Q: The target is a type II toxin-antitoxin system PemK/MazF family toxin from Actinomycetota.

Target sequence: MRGELQWAEFVHDDGTVKRRPVLELSALELTAPFVVPATTTVRGLPSEVSLAGYGVRGVLNTLAAGPIRRDSLVEVIGFVDQPLLDEVCAALAWTTGCR

Starting minibinder: MELSEEEIEKELEEFLKEFDMTPEELEEYAKKVLDSDEPLTEEQIMILEANLLYNLYQSGLLTLNQVEGIRSSRDRFKEYLKRR

This is the structural model for those sequences.
Amino acid sequence: MRGELQWAEFVHDDGTVKRRPVLELSALELTAPFVVPATTTVRGLPSEVSLAGYGVRGVLNTLAAGPIRRDSLVEVIGFVDQPLLDEVCAALAWTTGCR
Amino acid sequence: MELSEEEIEKELEEFLKEFDMTPEELEEYAKKVLDSDEPLTEEQIMILEANLLYNLYQSGLLTLNQVEGIRSSRDRFKEYLKRR
Repeated sequence: MRGELQWAEFVHDDGTVKRRPVLELSALELTAPFVVPATTTVRGLPSEVSLAGYGVRGVLNTLAAGPIRRDSLVEVIGFVDQPLLDEVCAALAWTTGCR
Repeated sequence: MELSEEEIEKELEEFLKEFDMTPEELEEYAKKVLDSDEPLTEEQIMILEANLLYNLYQSGLLTLNQVEGIRSSRDRFKEYLKRR
């Protein structure tokens, strides 16, 4: 659901599984939800949006946005507010060349 | 300006050819670059932008502004190539 913050599991090349928070951006139900993953690697780019106040470390990085399998979404954290969604949309615009 | 879906796909394919990568290779590249702790180079940001545009296209989520931005992004990359 758009604005839903969830834990997602990502499988790496060496077979390890990492959990990262992701924010769902798709407004419609999709077979593959479109998400923005969080990262603890903060570079200070306009592509990044802070998650302070949601109980997770790091930033959402719109450079990493893309579709994810729905079965990779493993646990709901909560919902973000509209001001955060507006920040993410602005970061996406920057990341897609609106600069 | 309005582009048909076929025209949009052609623009993205031509943009991806600048990097000599399939969409699958581009996704793997993006994962490796974003997993590092290193600062991103200008070239890496342009490649990641192309990956994001492709992901938005494949998900049916490109806006009209983003469609118009494909040409601008491709032109910026071509100018970058002239400088390096």

A: All structures and outcomes here are predictions rather than measurements, and real binding may differ.

Q: The first trial makes E49Q, N55K and S73I in the binder. What happens?

A: Binder Glu49 starts against target Thr96, Gly97 and Arg99, Asn55 meets the target's Ala65–Pro67 loop, and Ser73 grazes target Thr96 and Gly97. Computed binding goes up sharply, making this the working design. Gln49 hydrogen-bonds to the target backbone at Trp94 and Thr95, Lys55 adds target Phe34, and Ile73 packs where serine hardly reached. Better packing and backbone bonding may both contribute.

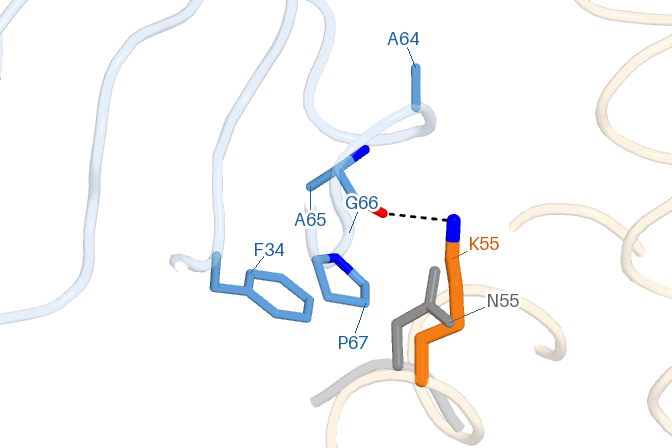
N55K beside target Phe34 and Ala65–Pro67, with the old side chain gray, the new one orange and target residues blue. Throughout, dashed lines are the polar contacts of just the one model drawn; the text follows the consensus of the predictions, so the two can differ.

Q: What about I45V and S72D?

A: Binder Ile45 rests on target Leu45, while Ser72 brushes target Gly97. The pair scores far below the working design and is dropped. Asp72 gains a salt bridge to target Arg99, but the shorter Val45 leaves Leu45, and binder Gln49 loses its bond to target Trp94. Those losses probably outweigh the charge pair.

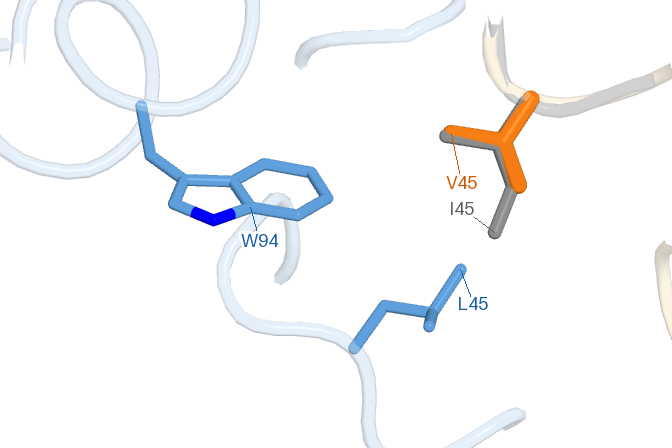
I45V near target Leu45 and Trp94.

Q: How do L52V and N65E fare?

A: Binder Leu52, on helix 3, touches target Phe34, Ala65, Thr95 and Thr96; Asn65 just reaches target Cys98. The combination is predicted to be advantageous and is kept. Val52 sits against target Leu63 and Thr95, and binder Glu65 against Cys98. A compact side chain may suit position 52, though either change could be responsible.

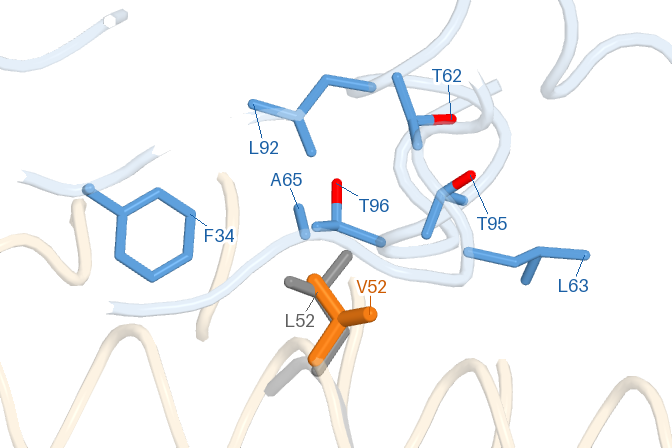
L52V among target Phe34, Leu63, Ala65, Thr95 and Thr96.

Q: And L53P, E65A and G69K?

A: Binder Leu53 covers target Thr96, Glu65 meets target Cys98, and Gly69 lies lightly against that stretch. Computed binding goes down steeply, so none is retained. Lys69 reaches target Gly97 and Cys98, but binder Ala65 mostly lets go. Proline, lacking a backbone amide hydrogen, probably destabilizes helix 3.

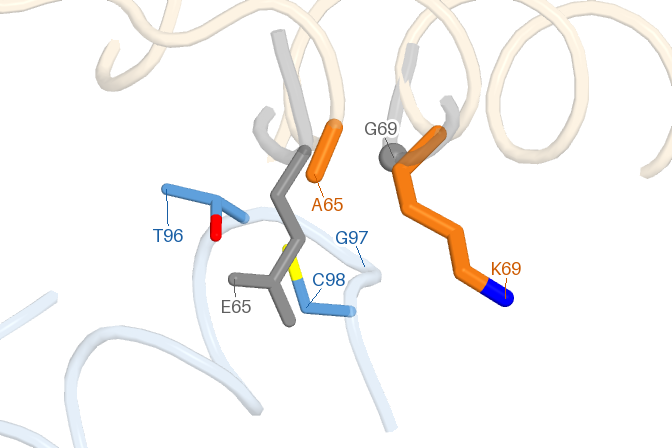
G69K and E65A beside target Thr96, Gly97 and Cys98.

Q: What comes of L48I, Y57F and S59A?

A: Binder Leu48 contacts target Leu63, Tyr57 has no steady partner, and Ser59 skims target Phe34 and Pro67. The set is predicted to be tolerated, without gain, and the working design stays. Ile48 keeps Leu63 and Ala59 settles on Phe34, suggesting these conservative swaps preserve the fit.

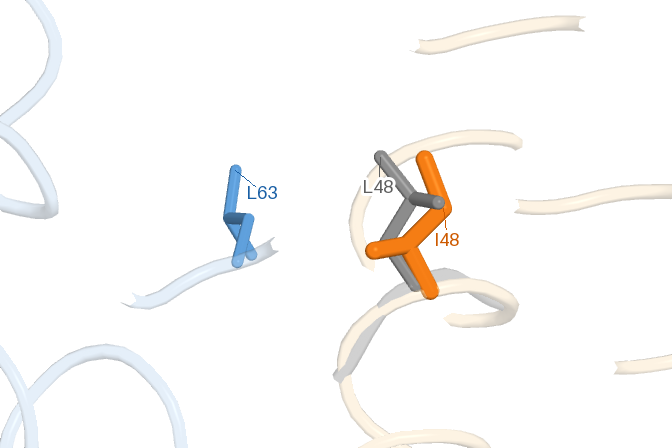
L48I against target Leu63.

Q: What do K55N, Q66H and I73L do?

A: Binder Lys55 lies on target Gly66 and Pro67, while binder Gln66 and Ile73 share target Thr96. This scores about level with the working design and is not adopted. The replacements keep those contacts, and Asn55 bonds to the target's Ala65 backbone. Lysine therefore seems inessential to the first trial's gain.

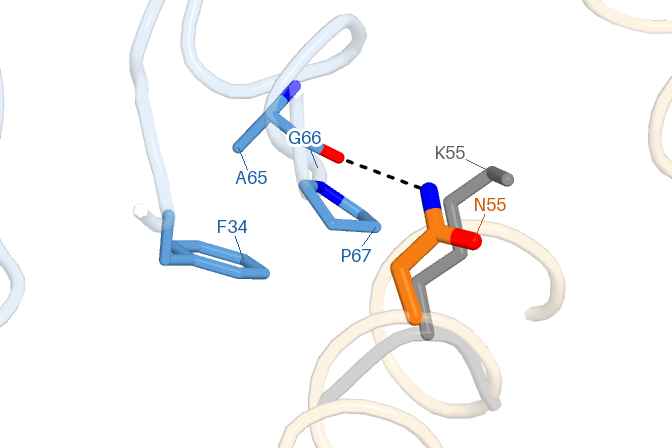
K55N near target Phe34 and Ala65–Pro67.

Q: Suppose the changes are L48I, Q49K and K55Q?

A: Binder Leu48 and Lys55 flank the target's Leu63–Pro67 stretch, and Gln49 bonds to the backbone of target Trp94 and Thr95. Computed binding holds roughly steady, leaving the working design in place. Ile48 retains Leu63, Gln55 touches target Phe34 and Pro67, and Lys49 keeps the Trp94 bond, presumably because lysine also donates hydrogen bonds.

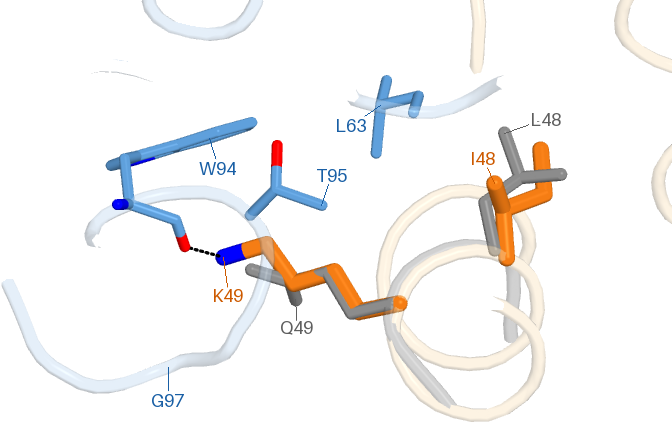
Q49K and L48I with target Leu63, Trp94 and Thr95.

Q: How about S36A, L61K and Q66R?

A: The binder's Ser36 backbone bonds to target Arg43, Leu61 leans on target Phe34, and Gln66 on target Thr96. This is predicted to be damaging and is set aside. Lys61 pairs with target Glu29 and Arg66 bonds to Thr96, but binder Asp37 loses its bond to target Thr41. A shifted loop, or charge beside Phe34, may be the cost.

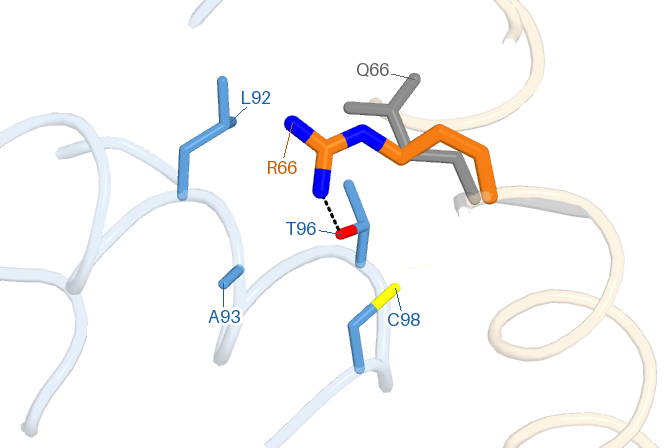
Q66R near target Leu92, Thr96 and Cys98.

Q: What follows from E2K and R74I?

A: Neither binder Glu2 nor Arg74 touches the target consistently. The variant scores below the working design and is discarded. The replacements make no steady contact either. Binder Ile73 slips off target Thr96 and binder Glu28 nears the like-charged target Asp13, but the contacts offer no direct explanation.

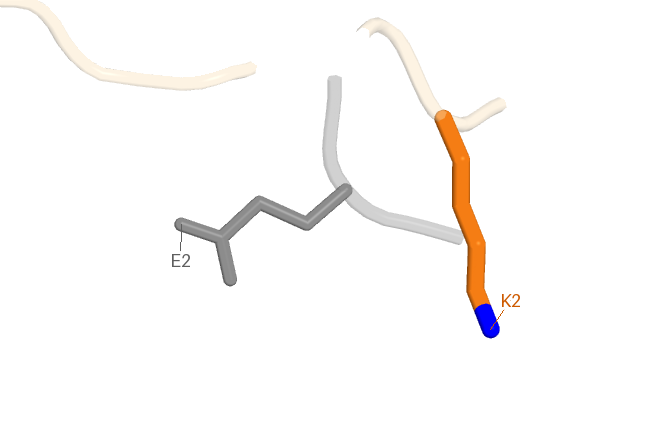
E2K, with the old binder laid onto the new pose and no target residue close enough to draw.

Q: And L34A, L53R and L61Q?

A: These binder leucines rest on target Ala64, Thr96 and Phe34, respectively. Computed binding goes far down, so all three stay. Ala34 scarcely reaches the target, Arg53 bonds to the Thr96 backbone, and Gln61 trades Phe34 for target Ser26. The new hydrogen bonds apparently cannot replace hydrophobic packing.

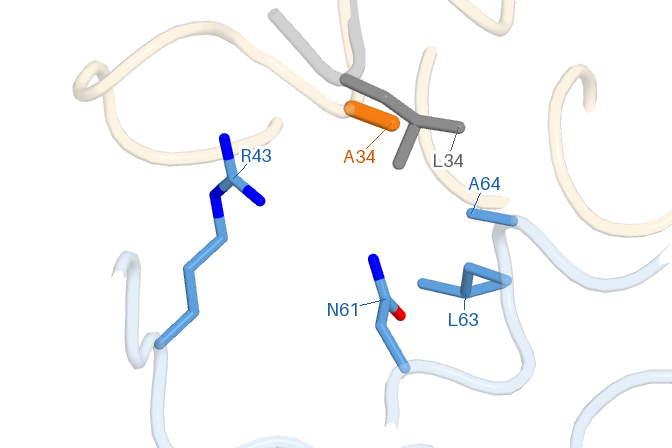
L34A near target Arg43, Leu63 and Ala64.

Q: Where do D37E, K55F and I70V lead?

A: Binder Asp37 bonds to target Thr41, Lys55 covers target Gly66 and Pro67, and Ile70 grazes target Thr96. The changes are predicted to be tolerated but are not carried forward. Glu37 touches Thr41 without the bond, while Phe55 adds target Phe34, so small gains and losses may cancel.

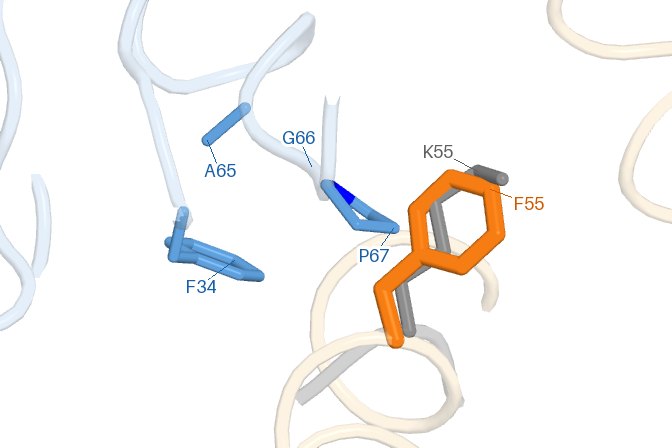
K55F beside target Phe34, Gly66 and Pro67.

Q: What of S36Y, Q49Y and Q66L?

A: Binder Ser36 bonds to target Arg43, while binder Gln49 and Gln66 hold the target's Trp94–Thr96 segment. The result scores far below the working design and is rejected. The binder cannot be placed reliably, so its contacts cannot tell us why.

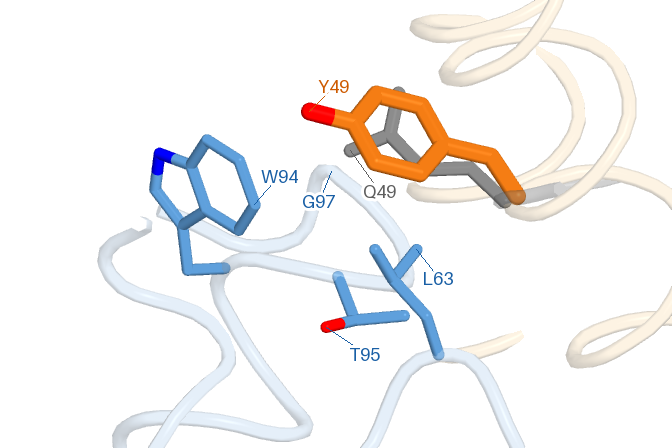
Q49Y with target Leu63, Trp94 and Thr95.

Q: And S36L together with L61Y?

A: Both sit in binder loops, Ser36 at target Arg43 and Leu61 at target Phe34. Computed binding goes down, and neither is kept. Tyr61 spreads onto target Ser26 and Leu30, and Leu36 preserves the backbone bond. As in the S36A trial, however, binder Asp37 loses its bond to target Thr41, hinting that serine helps shape this loop.

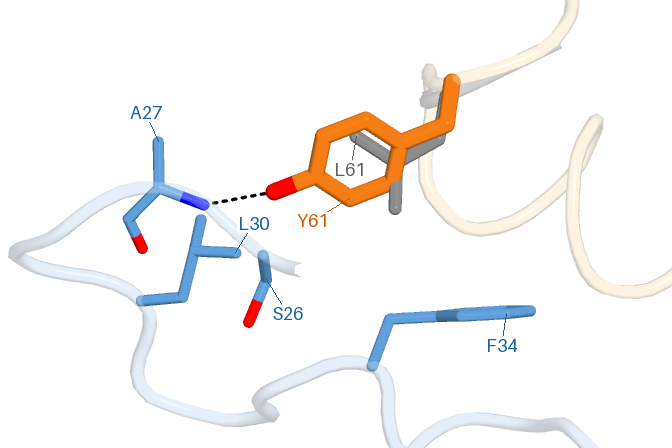
L61Y among target Ser26, Leu30 and Phe34.

Q: How do L40Y, L48V and V52M compare?

A: Binder Leu40 lies along target Arg43, Leu48 on target Leu63, and Val52 on target Leu63 and Thr95. The trio is predicted to be damaging and is dropped. Tyr40 bonds to target Arg43 and Asn61, Val48 keeps Leu63, and Met52 recovers the earlier leucine's contacts. Extra bulk may spoil the fit despite touching more of the target.

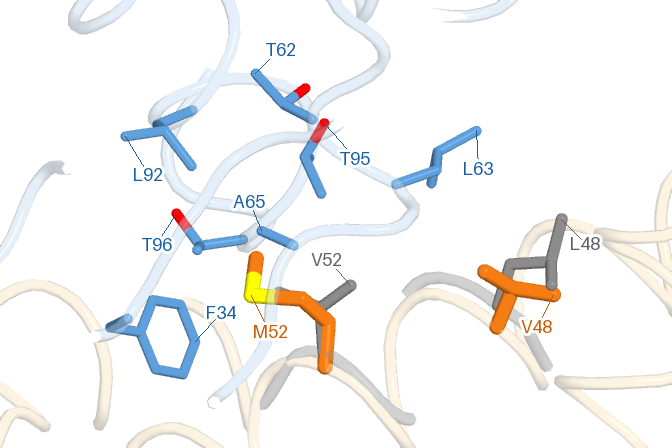
V52M and L48V near target Phe34, Leu63 and Thr95.

Q: What happens with L40E, I45F and L53E?

A: Binder Leu40 and Leu53 contact target Arg43 and Thr96; Ile45 now only brushes target Leu45, Leu63 and Trp94. This scores far below the working design, which stands. Glu40 forms a salt bridge with Arg43 and Phe45 presses on Leu63 and Trp94, but binder Gln49 loses its Trp94 bond. Burying charges in place of leucines is plausibly costly.

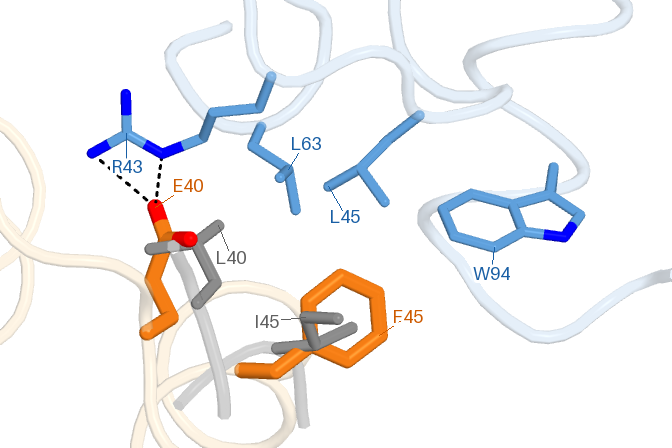
I45F and L40E with target Arg43, Leu45, Leu63 and Trp94.

Q: What about D37R, V52Y and G69S?

A: Binder Asp37 bonds to target Thr41, Val52 meets target Leu63 and Thr95, and Gly69 skims target Thr96–Cys98. They are predicted to be strongly damaging and are left out. Ser69 bonds to the Thr96 backbone, but Arg37 gives up the Thr41 bond. Tyr52 stretches toward target Phe34 and Leu92, and may be too large here.

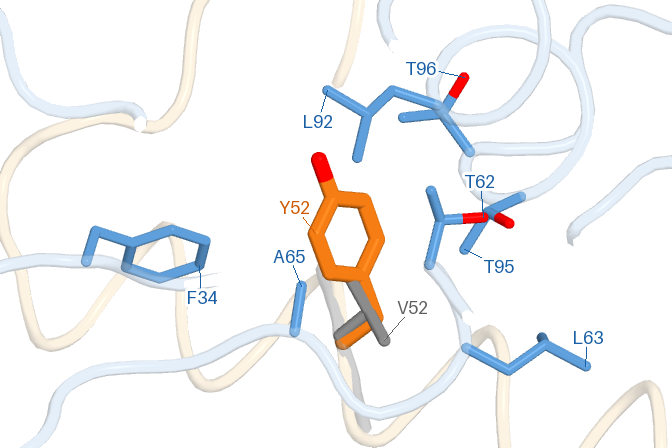
V52Y among target Phe34, Ala65, Leu92 and Thr95.

Q: And L40D, Q49M and I70H?

A: Binder Leu40 adjoins target Arg43, Gln49 bonds to target Trp94 and Thr95, and Ile70 hardly reaches target Thr96. Computed binding goes down heavily, and the set is discarded. Asp40 pairs with Arg43 and His70 bonds to target Gly97, but Met49 cannot make glutamine's bonds. The binder's Ser36–Glu38 loop also loses its bonds to target Thr41 and Arg43, probably a poor exchange.

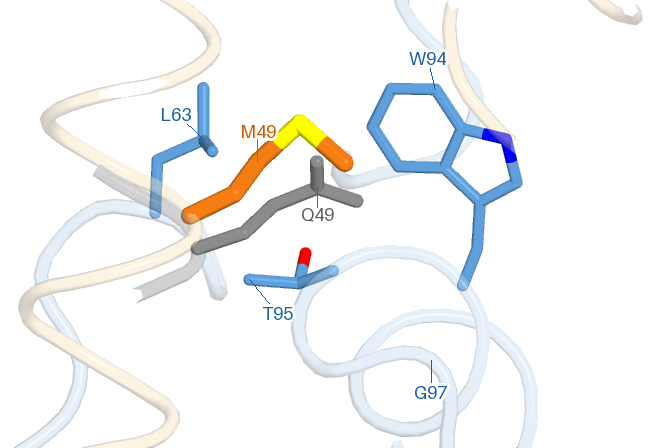
Q49M near target Leu63, Trp94 and Thr95.

Q: How do L48I, S72N and D75Q turn out?

A: Binder Leu48 sits on target Leu63, Ser72 grazes target Gly97, and Asp75 has no stable contact. The variant scores above the working design and replaces it. Asn72 bonds to the Gly97 backbone, and the backbones of binder Val33 and Leu34 engage target Arg43. Ile48 keeps Leu63 and appeared earlier in neutral trials, so Asn72 is a likelier contributor, though Gln75 could act indirectly.

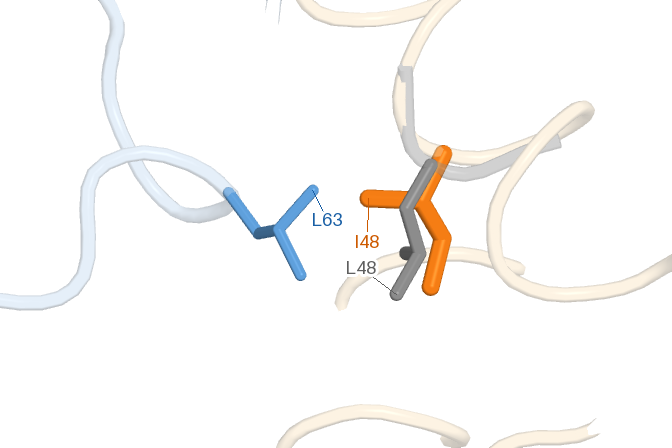
L48I beside target Leu63.

Q: What do K17A, V33A and L64D bring?

A: Binder Lys17 and Leu64 lack steady target partners, and Val33 bonds through its backbone to target Arg43. Computed binding is essentially unchanged, so the working design remains. Ala33 keeps that bond, which probably depends little on the side chain, and the other two still make no lasting contact.

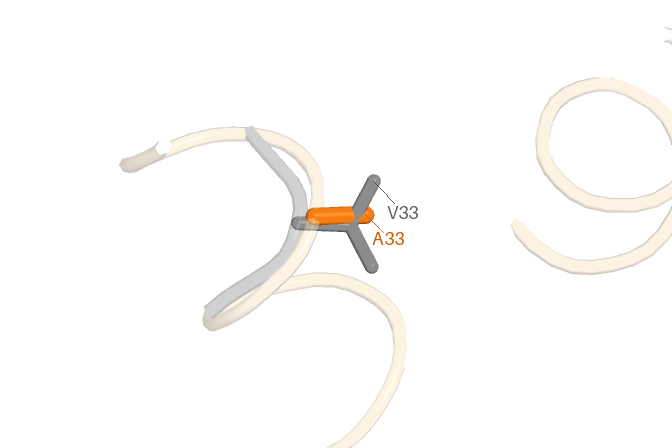
V33A, with no target residue close enough to draw.

Q: Which design comes out best overall?

A: The one carrying L48I, E49Q, L52V, N55K, N65E, S72N, S73I and D75Q. It scores far above the start, with a confidently predicted interface.

Final sequence: MELSEEEIEKELEEFLKEFDMTPEELEEYAKKVLDSDEPLTEEQIMIIQANVLYKLYQSGLLTLEQVEGIRNIRQRFKEYLKRR

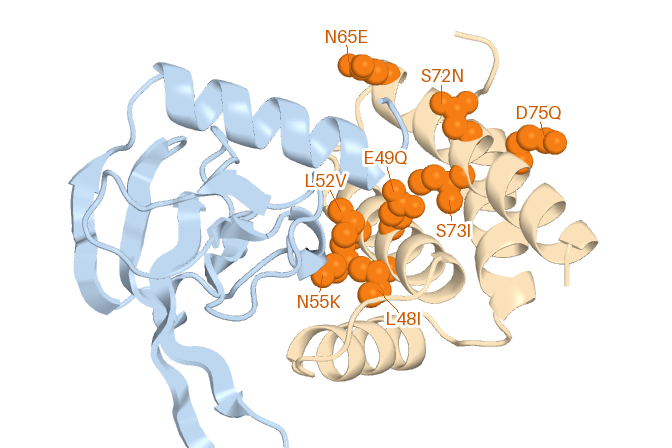
The final complex, with the target pale blue, the binder pale orange and side chains that differ from the start as orange spheres.

Q: What does this target want from a binder?

A: Because changes came in groups, individual preferences are inferences. The predictions favor compact hydrophobic side chains along binder helix 3: isoleucine or leucine at 48 against target Leu63, Val52 against target Leu63 and Thr95, and Leu53 against target Thr96. Binder Leu56 and Leu61 cover target Phe34, Leu40 lies along target Arg43, and isoleucine or leucine at 73 covers target Thr96 and Gly97.

They also favor hydrogen bonds to the backbone near the target's C-terminus, from glutamine or lysine at binder position 49 and from Asn72, with binder Glu65 beside target Cys98 and Arg99. The binder's Val33–Glu38 stretch, including Ser36 and Asp37, should keep its hold on target Thr41 and Arg43. Binder position 55 accepts varied side chains.

The predictions disfavor bulk at binder position 52, proline or charge at 53, and charged, polar or aromatic replacements for the leucines at 40 and 61, even when these bring a new salt bridge or hydrogen bond.